# A nanobody interface with a RelE/StbE toxin

The target was a bacterial RelE/StbE replicon stabilization toxin, with the sequence: MIYRIEFAKQAAKQLKALSSQEQQRIKSKIDALVSIPRPDGVVKLSGEEDLYRIRVGDYRIIYSIHDYQLLILVLKIGHRRDVYQ

The starting binder was a nanobody (VHH), with the sequence: QVQLQESGGGLVQAGGSLRLSCAASGNIRRIIVGGWYRQAPGKEREFVASILLNGITDYADSVKGRFTISRDNAKNTVYLQMNSLKPEDTAVYYCAVFVLYRGEKPDTGDYWGQGTQVTVSS

Backbone model:
């Protein structure tokens, strides 16, 4: 089974605000979720909502997994200690 | 869609304590990430503390051991207990939350409070 990736509007804006180098690094890690939706080192935020967090350097990516729809929805991309960019 | 009400700021003597509250209301299912930030005059806004939906916390080094962030999921409220306050803690404190909205489709938003003044006198 192969998951498709969608970005919530806010997460897409957050990604675009980063340097090209950081965008590429983060996109690479997100794309790997297609094959391994719950990678080693993932933090489970909620079982009820299937919310997860991964890290890429100083950045944190919050996403949800929708197994019936084979969908990974990226909800937030931010610096580990910032709510906004 | 979501409103934040901050409370608990004020004037306190050095060594004292204050408890800040940040209540989220409106179209909100859960606070996914809650946090506190502060800004002293002439300085940039800085991170103070954060708490995830699963309870994991993080703190700025300057407040570790003195401040405790907590949450009440039933009330969609985030708290900051500030003990052993120092004049250096004087700042406007801002609550910031990343929320999951109600509804069948997952949707989220970020919100900031208006800020509450904390003043610590020597």

The site ran across the target's strands, where Leu45, Leu51, Ile62, Leu73 and Leu75 formed a hydrophobic surface. It was bordered by an acidic target loop carrying Glu48 and Glu49, and by the target's C-terminal stretch around Arg81, Val83 and Tyr84. Residues were numbered sequentially along each chain, without an antibody scheme.

All structures and effects were obtained by computation, not by experiment. Each mutant was made from, and compared with, the best binder so far, termed the reference.

## CDR2 and the CDR3 contact patch

N54H replaced a CDR2 asparagine that hydrogen-bonded to the backbone of target Lys44 and lay against target Leu45. The interaction was predicted to suffer, and the edit was dropped. The mutant could not be placed reliably, so a poor fit of the larger ring remained only a possibility.

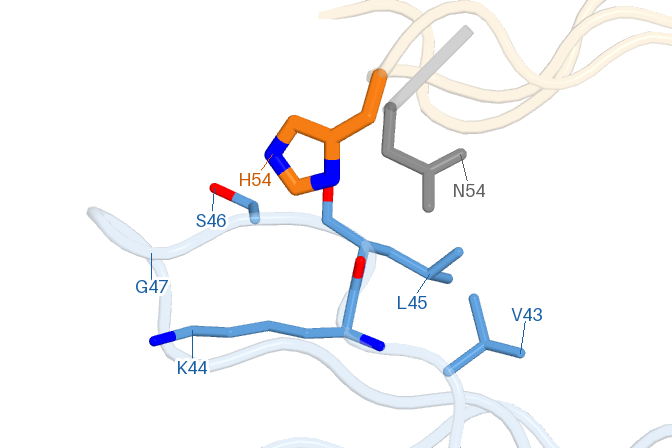
N54H, with the old side chain in gray, the new one in orange, and target residues including Lys44 and Leu45 in blue. Dashes in these pictures mark polar contacts in a single prediction; only those that persist from model to model count as bonds in the text.

L52P and L53S removed leucines that rested on target Leu45 and Ser46, respectively. Predicted affinity diminished, and the reference stood. Ser53 still met target Ser46, but Pro52 only grazed target Leu45, and binder Ile32 lost target Ile62. Reduced hydrophobic packing may have outweighed a new backbone hydrogen bond between binder Asn54 and target Leu45.

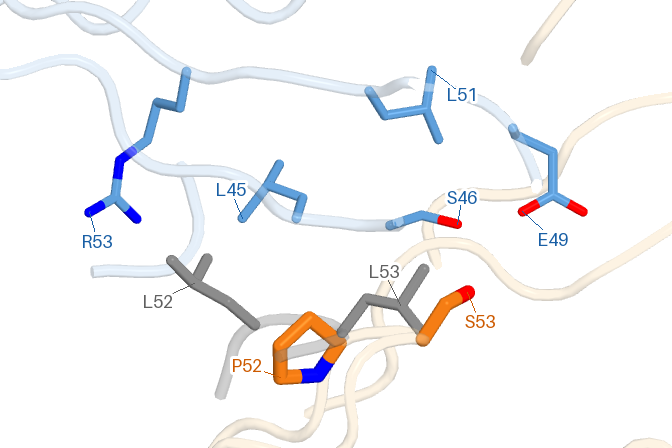
L52P and L53S beside target Leu45, Ser46 and Leu51.

F98Q altered a CDR3 ring seated against target Ile62, Leu75 and Lys76. For this mutant, computed binding was far lower, and Phe98 was kept. No dependable pose emerged, but a polar amide was probably a poor substitute on so nonpolar a surface.

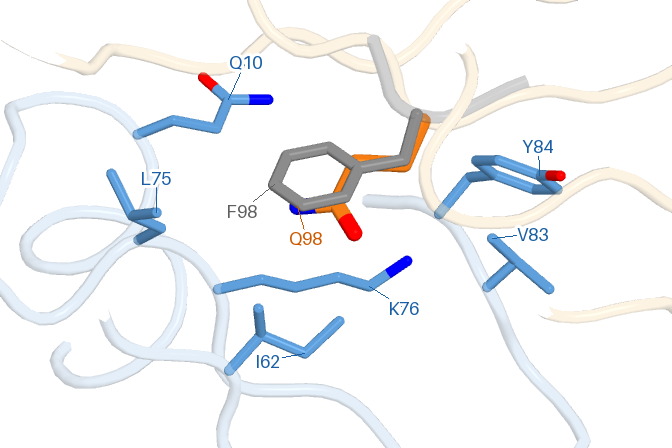
F98Q with target Ile62, Leu75 and Lys76.

V33S changed a CDR1 valine that brushed target Ile62, while D110I changed a CDR3 aspartate that hydrogen-bonded to target Gln10, formed a salt bridge with target Lys76 and touched target Tyr84. Following these edits, predicted binding was enhanced, and the mutant became the reference. Ser33 had no stable contact, whereas Ile110 lay against target Gln10 and Tyr84. Nonpolar packing may have compensated for the lost polar bonds, although neither edit was tested alone.

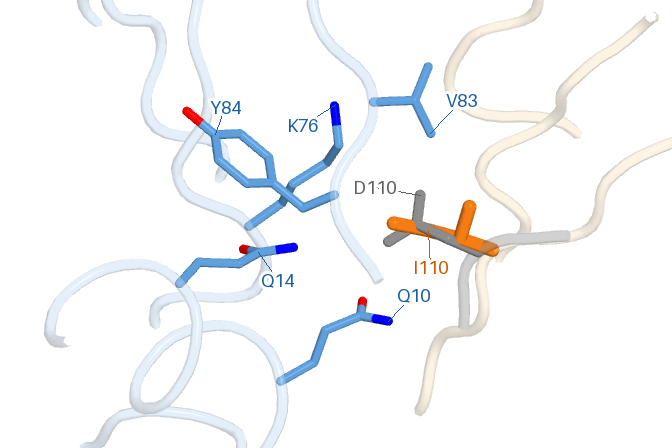
D110I with target Gln10, Lys76 and Tyr84.

## The Arg81 contact and the strand surface of the target

Y59F altered a CDR2 residue whose backbone hydrogen-bonded to target Arg81. Predicted affinity was classed as essentially unaltered, and Tyr59 stayed. Phe59 kept the bond, which needed no side-chain hydroxyl. Binder Ile110 lost contact with target Gln10 at no evident cost.

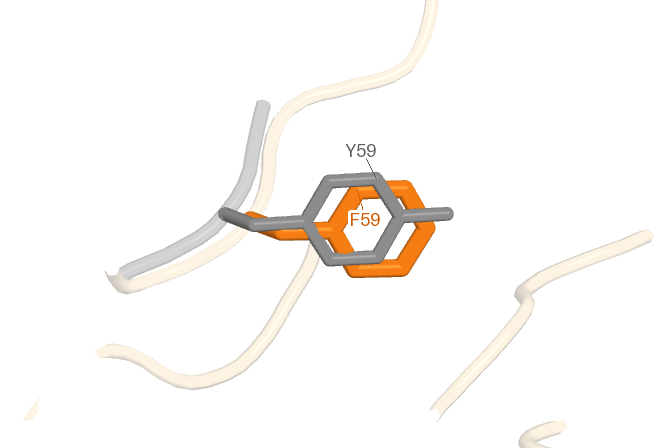
Y59F, with no target residue near enough to be drawn.

I32T and F98Y changed a CDR1 isoleucine that contacted target Leu51 and Ile62, and the ring that met target Ile62, Leu75 and Lys76. Computation placed the mutant far below the reference, and it was discarded. Its pose was uncertain. Both edits brought hydroxyl groups to a hydrophobic surface, where burial without a partner is costly, so either could have been responsible.

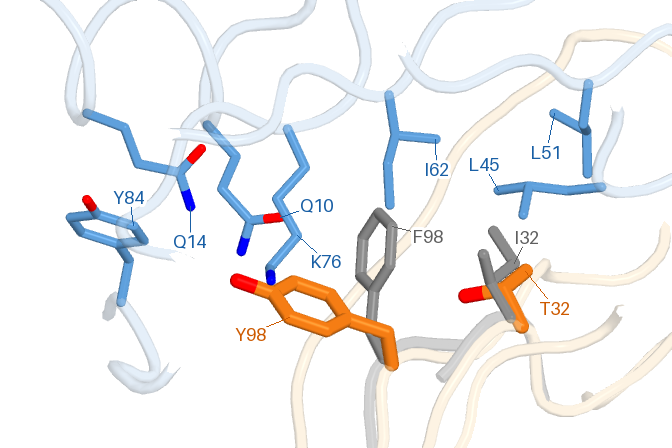
I32T and F98Y laid onto the earlier design's pose, with target Leu51, Ile62 and Lys76.

L53Y enlarged a leucine that by then only skimmed target Leu45 and Ser46, and P106G removed a CDR3 proline resting on target His66 and Leu73. The modelled interaction suffered greatly, and neither edit was kept. With no reliable pose, the cause stayed open, though glycine may have both removed packing and loosened the loop.

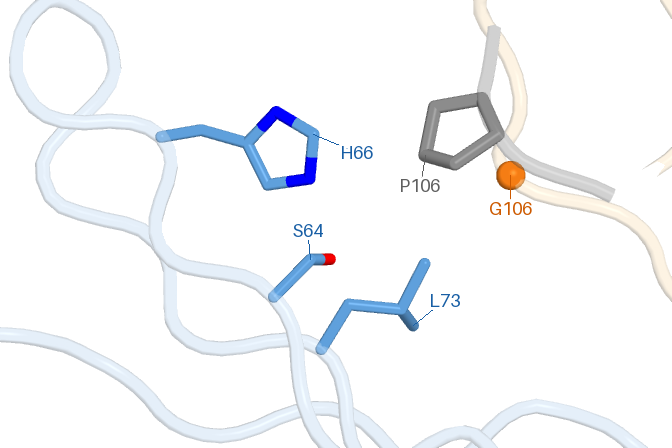
P106G with target Ser64, His66 and Leu73.

S33I replaced a serine that had no lasting target contact. For this mutant, predicted binding was higher, and it became the reference. Ile33 reached target Ile62, Lys76 and Val83, suggesting that its branched hydrocarbon filled space the serine had left empty. Binder Lys64 also ceased to lie near the like-charged target Arg81.

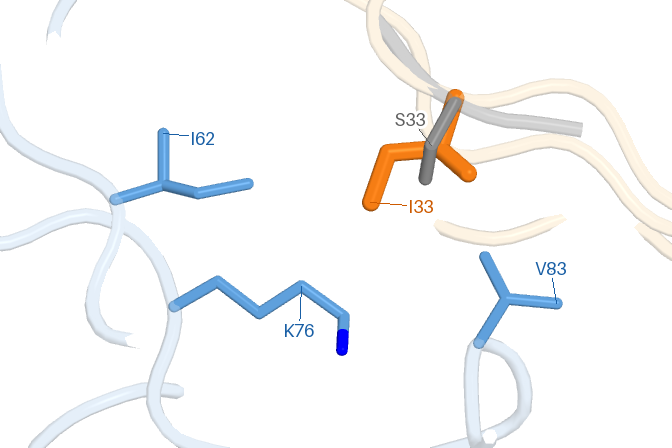
S33I with target Ile62, Lys76 and Val83.

## The charged rim and the base of CDR3

R29Y replaced a CDR1 arginine lying against target Glu49, and I110M replaced an isoleucine then touching target Gln10, Val83, Tyr84 and Gln85. Following these edits, computed binding was reduced, and both were dropped. Tyr29 touched and hydrogen-bonded to target Glu49, but Met110 kept only target Gln10 and Tyr84. A salt bridge from binder Asp58 to target Arg80 also disappeared, as did contact between binder Leu100 and target Glu49. These scattered losses may have exceeded the gains.

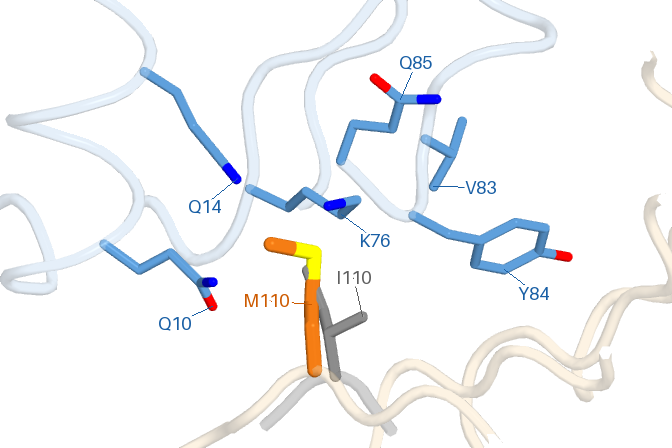
I110M with target Gln10, Val83, Tyr84 and Gln85.

I28V shortened a CDR1 residue with no steady partner, and I56E charged a CDR2 position that scarcely reached target Val43. Predicted affinity was classed as improved, and both edits entered the reference. Val28 remained without a partner, while Glu56 formed salt bridges with target Arg53 and Arg55. Charge pairing was the likeliest explanation, though it was not isolated. Binder Asn54 lost its hydrogen bond to target Lys44, suggesting that this bond was dispensable.

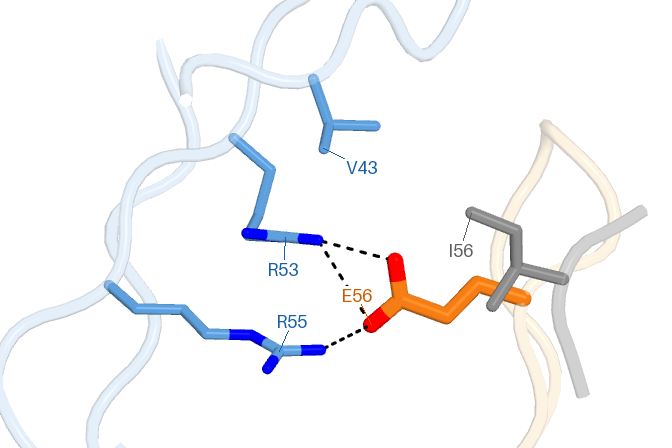
I56E with target Val43, Arg53 and Arg55.

V97G and I110T changed two CDR3 residues near target Tyr84, which the valine grazed and the isoleucine leaned on. Computation placed the mutant about level with the reference, which was retained. Gly97 made no steady contact. Thr110 still met target Tyr84 and added a hydrogen bond to the backbone of target Gln85, consistent with a position tolerant of polar groups.

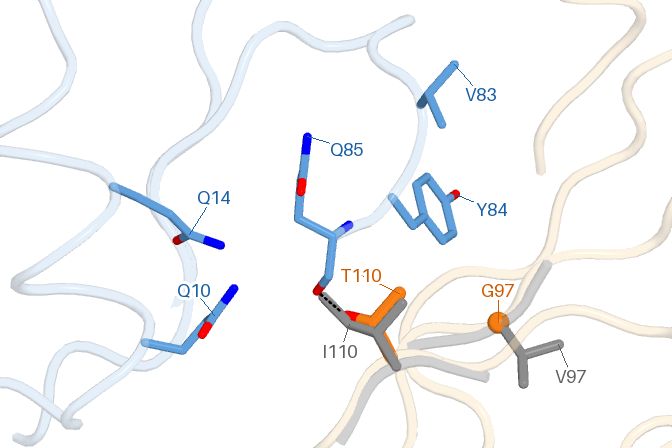
V97G and I110T with target Val83, Tyr84 and Gln85.

Y59F was next paired with F98L, altering the residue backbone-bonded to target Arg81 and the ring then against target Leu75 and Lys76. The interaction was predicted to suffer, and the pair was set aside. Phe59 kept its bond. Leu98 retained target Lys76 and gained a backbone hydrogen bond to target Tyr84, but lost target Leu75. Since Y59F alone had been neutral in an earlier reference, loss of the ring at position 98 was the probable cause.

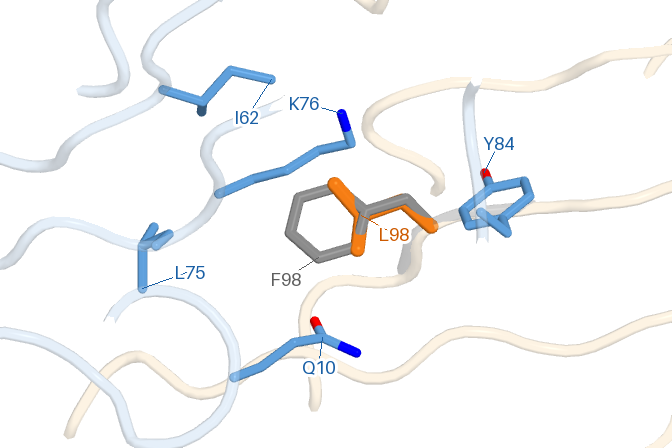
F98L with target Leu75, Lys76 and Tyr84.

## CDR1 and the flanking target loops

R30K exchanged a CDR1 arginine that formed salt bridges with target Glu48 and Glu49. Predicted affinity was broadly retained, and the reference did not change. Lys30 made the same bridges, suggesting that positive charge mattered more than the group carrying it.

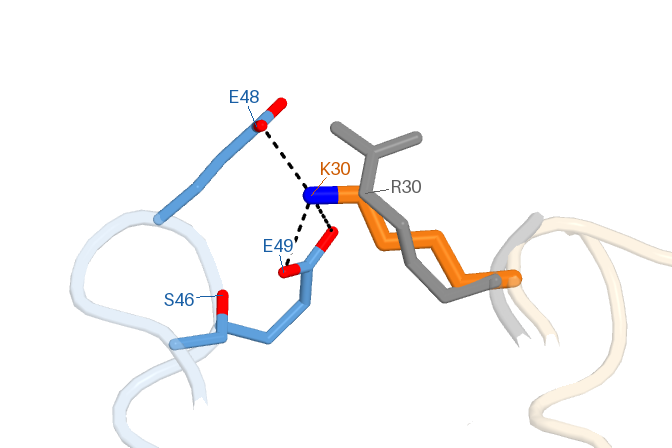
R30K with target Ser46, Glu48 and Glu49.

I33F enlarged the residue against target Ile62 and Lys76, while F98G removed the ring against target Leu75 and Lys76. For this pair, modelled binding was far lower, and neither edit was carried forward. Phe33 touched only target Val83, Gly98 had no stable contact, and binder Ile32 lost target Leu51. A ring in CDR1 apparently could not stand in for the one in CDR3.

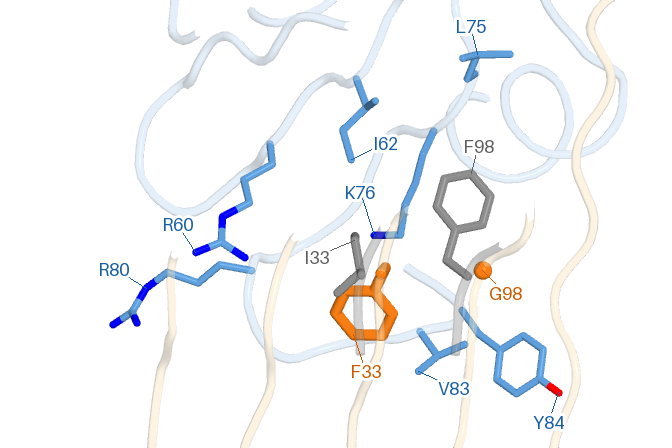
I33F and F98G with target Ile62, Leu75, Lys76 and Val83.

R30G removed the side chain paired with target Glu48 and Glu49. Following this edit, predicted binding was reduced, and Arg30 stayed. Gly30 held no steady contact, which, together with the lysine mutant, pointed to a benefit from positive charge beside the acidic loop.

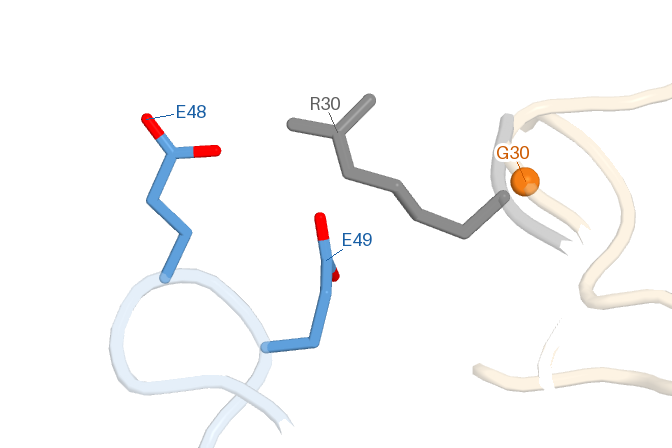
R30G with target Glu48 and Glu49.

Y59D altered the residue backbone-bonded to target Arg81, and I110D returned aspartate to the position where isoleucine rested on target Tyr84. Predicted affinity was classed as improved, making this mutant the reference. Asp59 kept the backbone bond, and Asp110 regained the hydrogen bond to target Gln10 and the salt bridge with target Lys76. These bonds may have helped, as may added negative charge near target Arg81. Because Asp110 had earlier been removed in another favored pair, its own contribution remained unresolved.

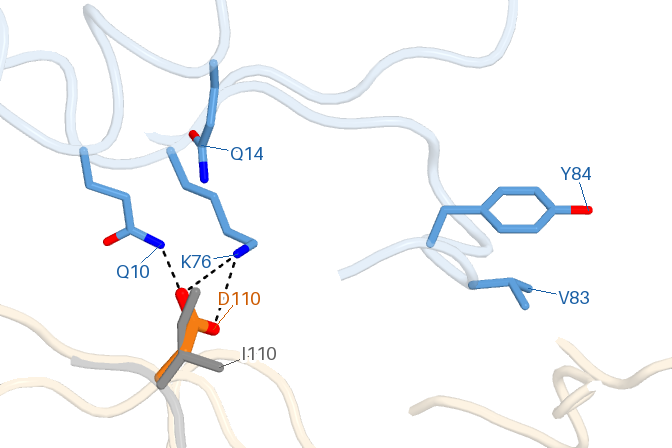
I110D with target Gln10, Lys76 and Tyr84.

R29S shortened an arginine by then salt-bridged to target Glu49, and D58E lengthened a CDR2 aspartate paired with target Arg80 and Arg81. Computed affinity diminished, and the reference stood. Glu58 preserved both bridges, whereas Ser29 hardly reached target Glu49. The lost charge pair was a plausible cause, although a cost from the longer acid could not be excluded.

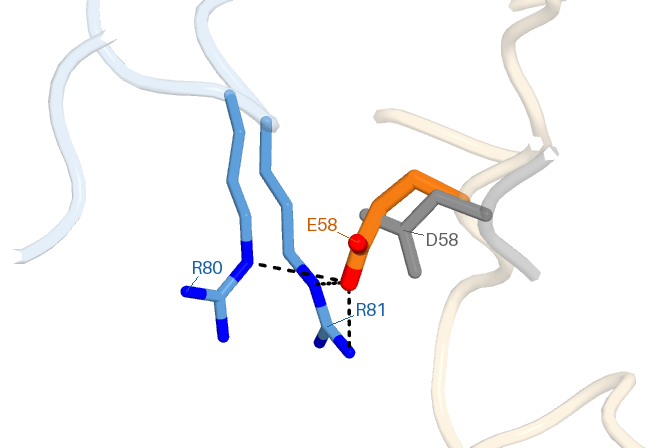
D58E with target Arg80 and Arg81.

## The interface as a whole

The best design in the series differed from the start by I28V, V33I, I56E and Y59D. It was predicted to bind far better than the start, with a confidently modelled interface, and had the sequence: QVQLQESGGGLVQAGGSLRLSCAASGNVRRIIIGGWYRQAPGKEREFVASILLNGETDDADSVKGRFTISRDNAKNTVYLQMNSLKPEDTAVYYCAVFVLYRGEKPDTGDYWGQGTQVTVSS

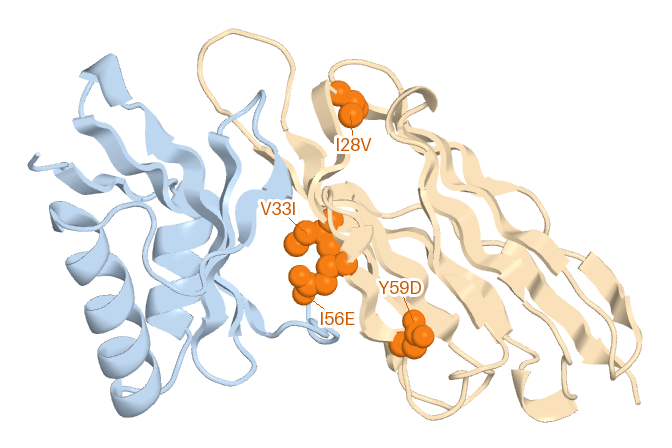
The whole final complex, with the target in pale blue, the binder in pale orange and side chains that differ from the start as orange spheres.

The predictions favored a hydrophobic center, with binder Ile32, Ile33 and Phe98 covering the strand surface around target Ile62. Binder Leu52, Leu53 and Asn54 packed around target Leu45, and binder Pro106 met target His66 and Leu73, although most of these positions were tested only in pairs.

Around that center, the predictions favored complementary charges: arginine or lysine at binder position 30, and probably arginine at 29, facing the target's acidic loop, with binder Glu56 facing target Arg53 and Arg55 and binder Asp58 facing target Arg80 and Arg81. Binder position 59 bonded through its backbone and accepted several side chains, while position 110 accommodated either polar bonding or nonpolar packing.

The clearest change to avoid was replacement of binder Phe98, since every mutant lacking it had weaker predicted binding. The predictions also disfavored histidine at binder position 54, loss of the charged side chain at 30 and, less certainly, proline at 52, threonine at 32 or glycine at 106.